# Minibinder design against an Absicoccus C-GCAxxG-C-C family protein

Target, a C-GCAxxG-C-C family protein from Absicoccus (possibly one domain of it): MKEPSEELIEQIAHDFTQEHMMCSQVTFAYAAKKLGYNVDTAKHMASIFGGGMMNGERCGALTGALMGLGLKYGHSGPEDKANEQTLQAKKKALEAAFMDQYHSLLCKDVIGANFGTPEGQKKIQEEQLTKNCPLLTARVCMLLDELL

Starting binder, 70 residues: DKRRKIRRARLEIYMYLAHNMQFLKIIRAQIENTDDPEDQKFYRKEERKQRREIRRLERQLRKLKKKLKQ

The site includes a helical stretch of the target from Glu6 to Gln18, the nearby Met22 and Cys23, a loop carrying Met54, and the helices and loops from Phe115 to Leu135. The binder has two helices, with the first supplying most of the starting interface.

All structures and outcomes here are computed, and none comes from an experiment. Each candidate is compared with the parent, the best design up to that point.

## H19A/Y43F

This pair is predicted to strengthen binding greatly and becomes the parent. On the first helix, His19 lies against target Ile124 and Gln128 and hydrogen-bonds to Thr130, whereas Ala19 nestles against Thr130, Lys131 and Pro134. On the second, Tyr43 only grazes target Gln121, while Phe43 packs against both Gln121 and Pro118. A smaller residue at 19 may let the helix seat better, and the less polar ring may suit the proline, but their shares cannot be separated.

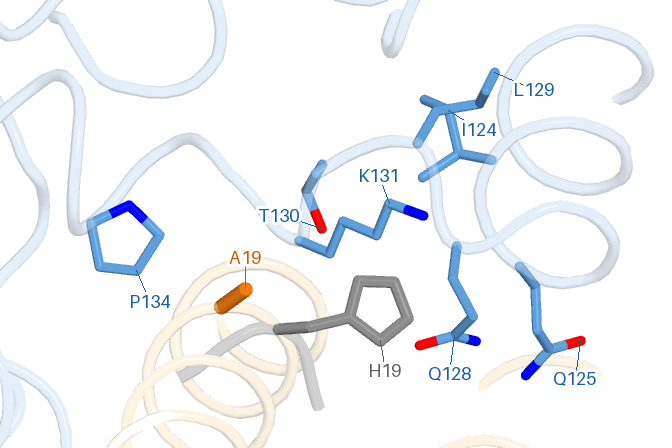
H19A near target Ile124, Gln128, Thr130, Lys131 and Pro134, with the old side chain gray, the new one orange and target residues blue. Only one of the repeated predictions is pictured each time, with dashes for its possible hydrogen bonds; the discussion ignores those that don't recur across predictions.

## Q30H

Q30H, on the first helix, is predicted to strengthen binding and is carried forward. Histidine keeps the glutamine's hydrogen bond to the backbone of target Met54 and adds packing against Met54 and Gly116. The ring probably helps by offering a flat surface along with a polar group.

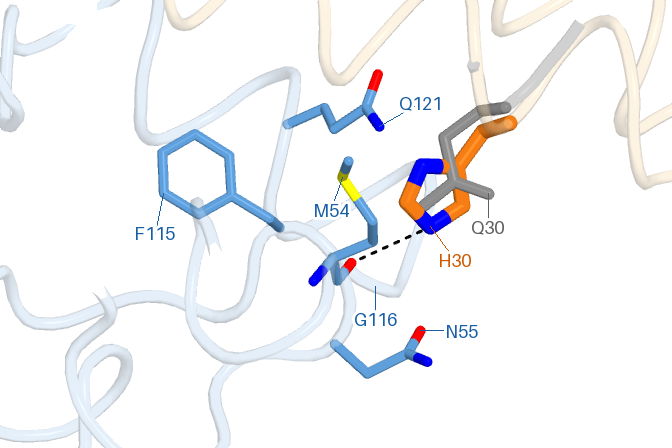
Q30H beside target Met54, Phe115 and Gly116.

## E46R

Predicted binding strengthens with E46R, which joins the parent. Glu46, on the second helix, hardly reaches the target. Arg46 lies along target Gln121 and Lys122 and hydrogen-bonds to Gln125, which also gains a bond from binder Gln50. Fuller contact with this target helix is the likely benefit.

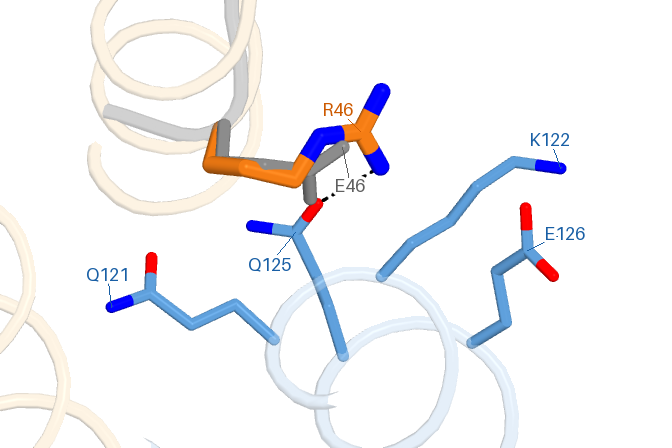
E46R with target Gln121, Lys122, Gln125 and Glu126.

## L11K

L11K is predicted to weaken binding sharply and is dropped. Leu11, early in the first helix, rests against target Glu6 and Glu10. Lysine forms a salt bridge with Glu6 and touches Ile9, but leaves Glu10, and binder Ala18 loses target Ala13. Despite the acidic neighbors, nonpolar packing seems worth more here than a charge pair.

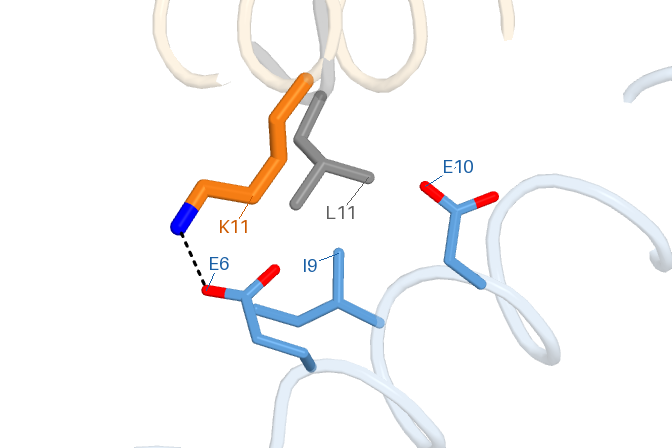
L11K among target Glu6, Ile9 and Glu10.

## I26L/A29E/R46K

Together these changes weaken predicted binding by a wide margin, so the parent stays. Leu26 meets the same target residues as isoleucine (Met22, Met54 and Phe115), and Glu29 still touches Met54. Lys46 lacks the arginine's hydrogen bonds and only brushes target Lys122 and Gln125. Binder Gln22 also loses its hold on target Cys23. The lost contacts could be responsible, as could a charge beside Met54; no change is isolated.

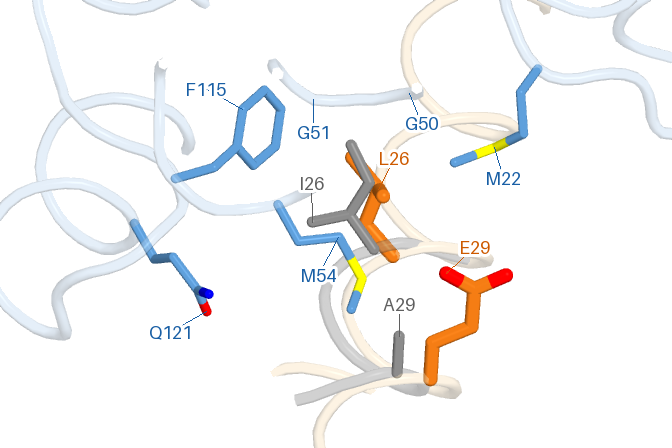
I26L and A29E near target Met22, Met54 and Phe115.

## N20I

The prediction for N20I is weaker binding, and it is not kept. Asn20, midway along the first helix, hydrogen-bonds to target Gln128. Isoleucine cannot make that bond and finds no lasting contact, which suggests that the position needs a polar group.

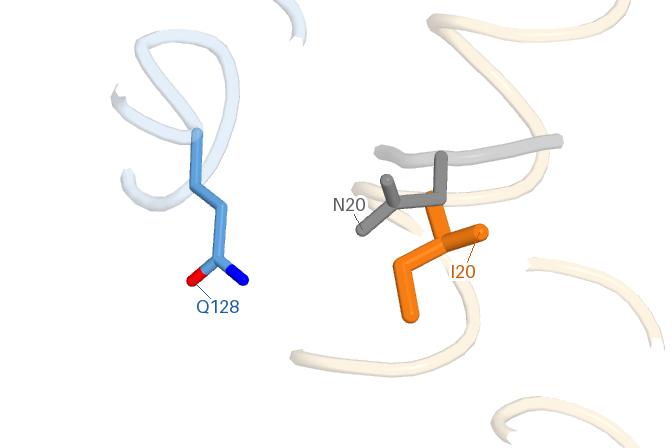
N20I beside target Gln128.

## F42V

F42V leaves predicted binding about the same, and the parent keeps Phe42. The ring, on the second helix, covers target Pro118 and Lys122, while valine just skims Pro118. That extra coverage appears dispensable.

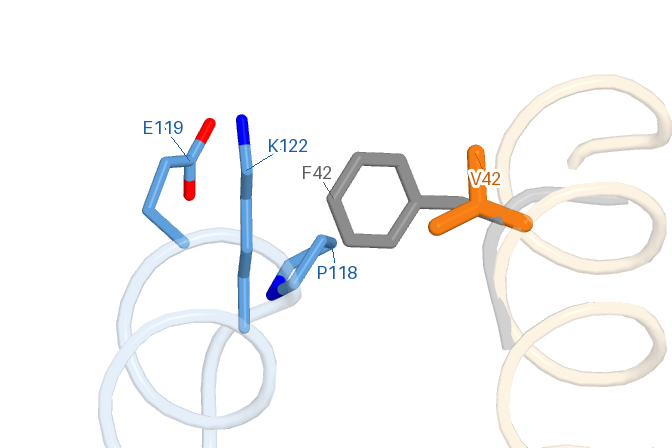
F42V with target Pro118, Glu119 and Lys122.

## A19G/E53D

This candidate makes no appreciable difference to predicted binding and is set aside. Gly19 trades the alanine's packing on target Thr130, Lys131 and Pro134 for a backbone hydrogen bond to Thr130. Position 53, on the second helix, is barely in reach of target Gln128 with either acid. The result fits a preference for small residues at 19.

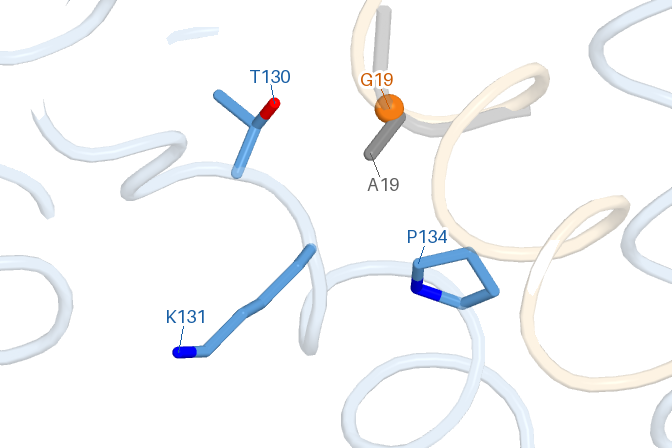
A19G against target Thr130, Lys131 and Pro134.

## Q22I/R46L

Binding is predicted to weaken with Q22I/R46L, and neither change is retained. Binder Gln22 packs against target Phe16, Met22 and Cys23 and hydrogen-bonds to the Cys23 backbone. Isoleucine keeps Phe16 and reaches Pro134 but gives up the rest. Leu46 touches target Gln121 and Gln125 without the arginine's hydrogen bonds, and binder Asn20 and Gln50 lose their bonds too. Losing the Cys23 anchor is a plausible cause, though position 46 may contribute.

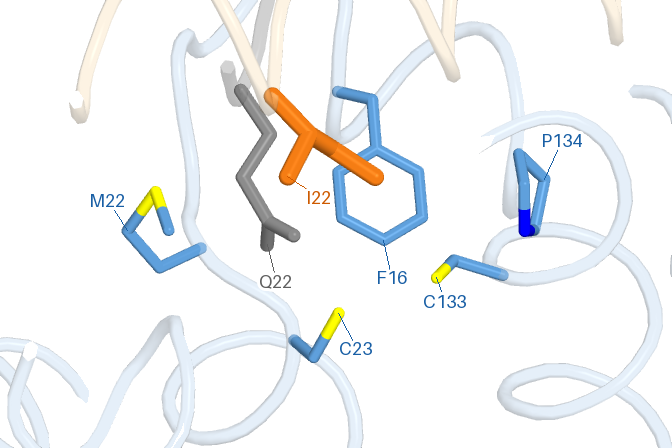
Q22I near target Phe16, Met22, Cys23 and Pro134.

## Y16S/F42V

Predicted binding holds roughly level with Y16S/F42V, and the parent is unchanged. Serine at 16, on the first helix, gives up most of the tyrosine's contact with target Lys131, and Val42 again only skims target Pro118. Neither aromatic ring seems essential.

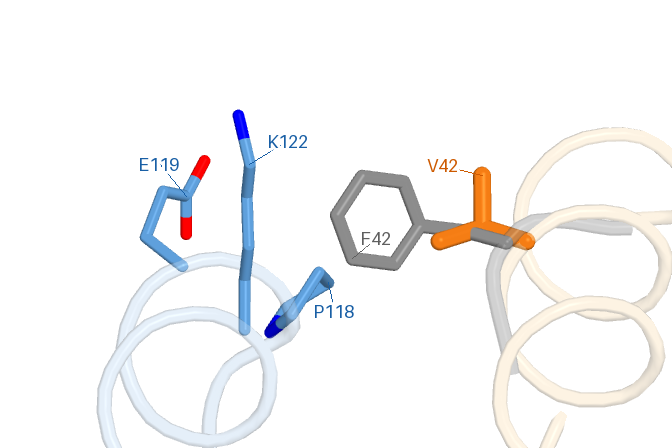
F42V next to target Pro118, Glu119 and Lys122.

## F23Q/F42V/R46V

These three changes are predicted to strengthen binding, and all enter the parent. Phe23, on the first helix, contacts target Phe115, Gln121, Ile124 and Gln125. Gln23 keeps Phe115 and Ile124 and adds packing and a hydrogen bond with Thr130, while binder Ile27 now meets Gln121. Val42 rests on target Pro118, and Val46 packs against Gln121, Lys122 and Gln125 without hydrogen bonds.

Since F42V alone has little effect, the gain probably involves position 23, position 46 or the combination. Evidently a positive charge at 46 is not required in this setting.

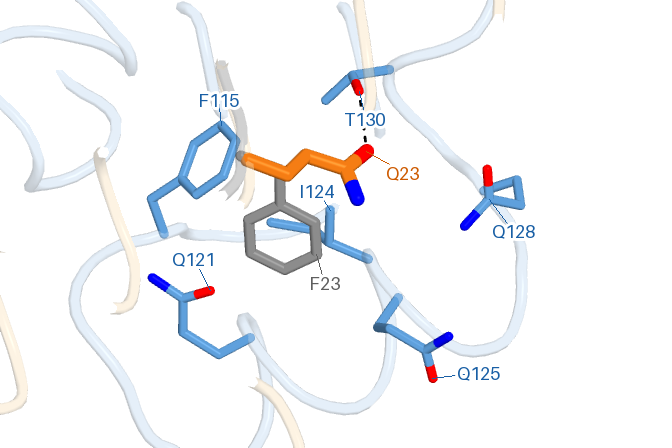
F23Q among target Phe115, Gln121, Ile124, Gln125 and Thr130.

## L11H

With L11H, predicted binding weakens markedly, so leucine stays. Histidine still touches target Glu6 and Glu10 and even hydrogen-bonds to Glu10, but binder Tyr14 loses its bond to target Thr17. As with lysine, a new polar interaction does not compensate, perhaps because leucine's shape and nonpolar surface seat this end of the helix.

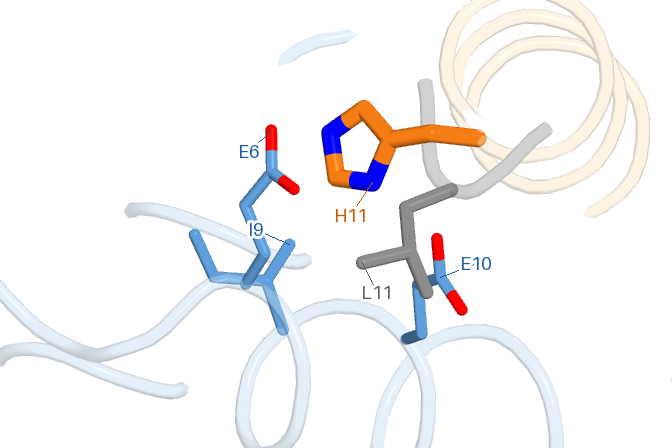
L11H with target Glu6, Ile9 and Glu10.

## R10Y/M15V/K65A

Little change in binding is predicted for this trio, which is not adopted. Tyr10 forfeits the arginine's salt bridge to target Glu10, but binder Arg7 forms one instead, possibly compensating. Val15 keeps the methionine's contacts with target Pro134 and Leu135 but not Ile9. Position 65, late in the second helix, makes no steady contact either way.

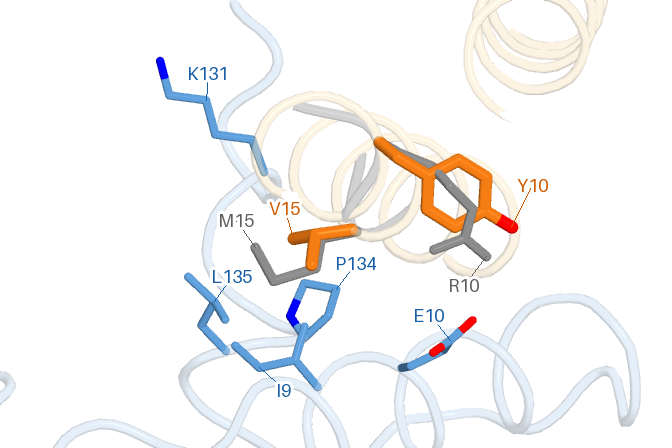
M15V and R10Y near target Ile9, Glu10, Pro134 and Leu135.

## Y16S

On its own, Y16S is about neutral for predicted binding, and the parent retains tyrosine. Serine loses the packing against target Lys131, further evidence that this contact contributes little.

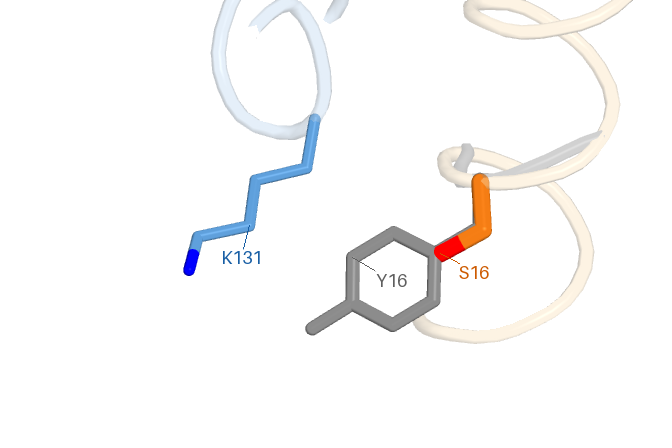
Y16S beside target Lys131.

## E12D

Predicted binding barely moves with E12D, so it is not taken up. Neither acid at this first-helix position holds a contact with the target, so shortening the side chain probably has little to disturb.

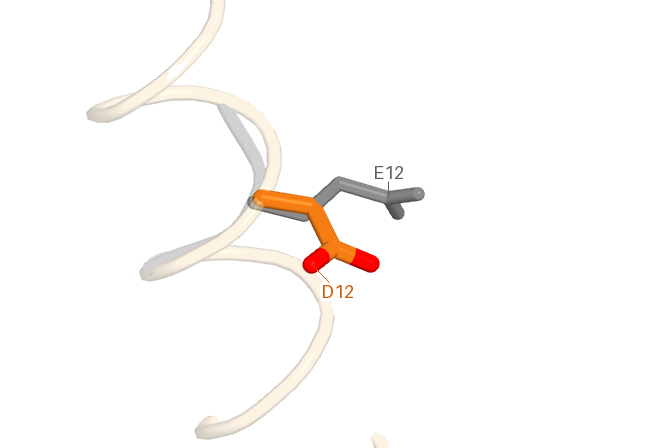
E12D, with no target residue close enough to be drawn.

## I27V/K49A

I27V/K49A is predicted to bind about as well as the parent, which stands. Val27 still meets target Gln121, and Ala49, on the second helix, still meets target Gln125. The longer side chains appear unnecessary for these contacts.

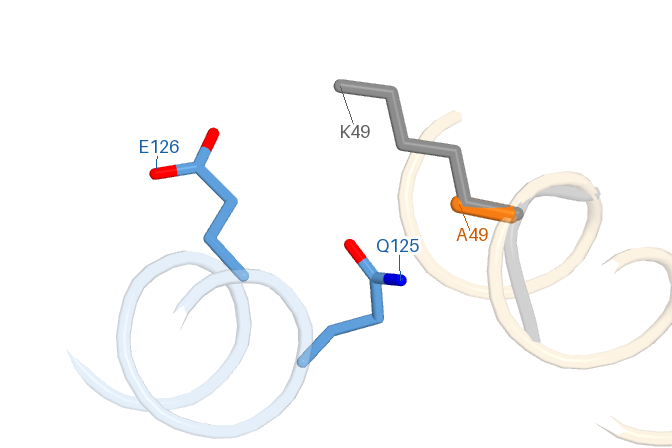
K49A near target Gln125 and Glu126.

## The final design

The best design overall comes from the F23Q/F42V/R46V candidate: DKRRKIRRARLEIYMYLAANMQQLKIIRAHIENTDDPEDQKVFRKVERKQRREIRRLERQLRKLKKKLKQ

Relative to the start it carries H19A/F23Q/Q30H/F42V/Y43F/E46V. It is predicted to bind much more strongly, and its interface is modelled with confidence.

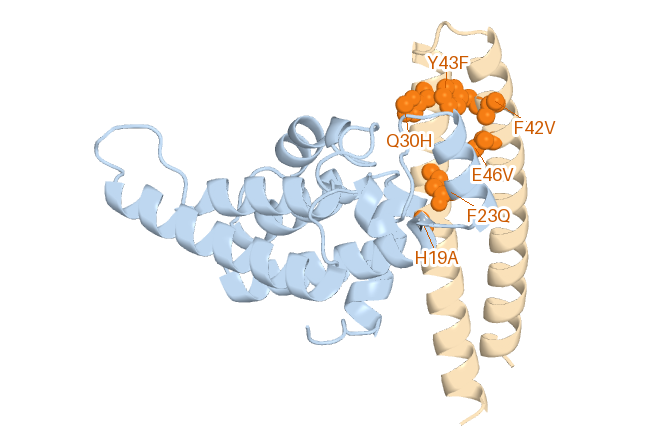
The final complex, with the target pale blue, the binder pale orange and side chains that differ from the start as orange spheres.

## What this target wants

Along the binder's first helix, the predictions favor leucine at 11 against target Glu6 and Glu10, and a small residue at 19 against Thr130, Lys131 and Pro134. They favor polar side chains where a hydrogen-bond partner is within reach: Asn20 for target Gln128, Gln22 for the Cys23 backbone, Gln23 for Thr130 and His30 for the Met54 backbone. Binder Tyr14, Ala18 and Lys25 also contact the target but are never varied.

On the second helix, the favored design places Phe43 against target Pro118 and Gln121, with Val46 across Gln121, Lys122 and Gln125. Arginine also serves at 46. Support for positions 19, 22, 23 and 43, and for Val46, comes only from combined changes.

The predictions argue against lysine or histidine at 11, isoleucine at 20 and glutamate at 46, and against the combinations I26L/A29E/R46K and Q22I/R46L. Binder positions 10, 12, 15, 16, 27, 42, 49, 53 and 65 tolerate the substitutions tried with little predicted effect.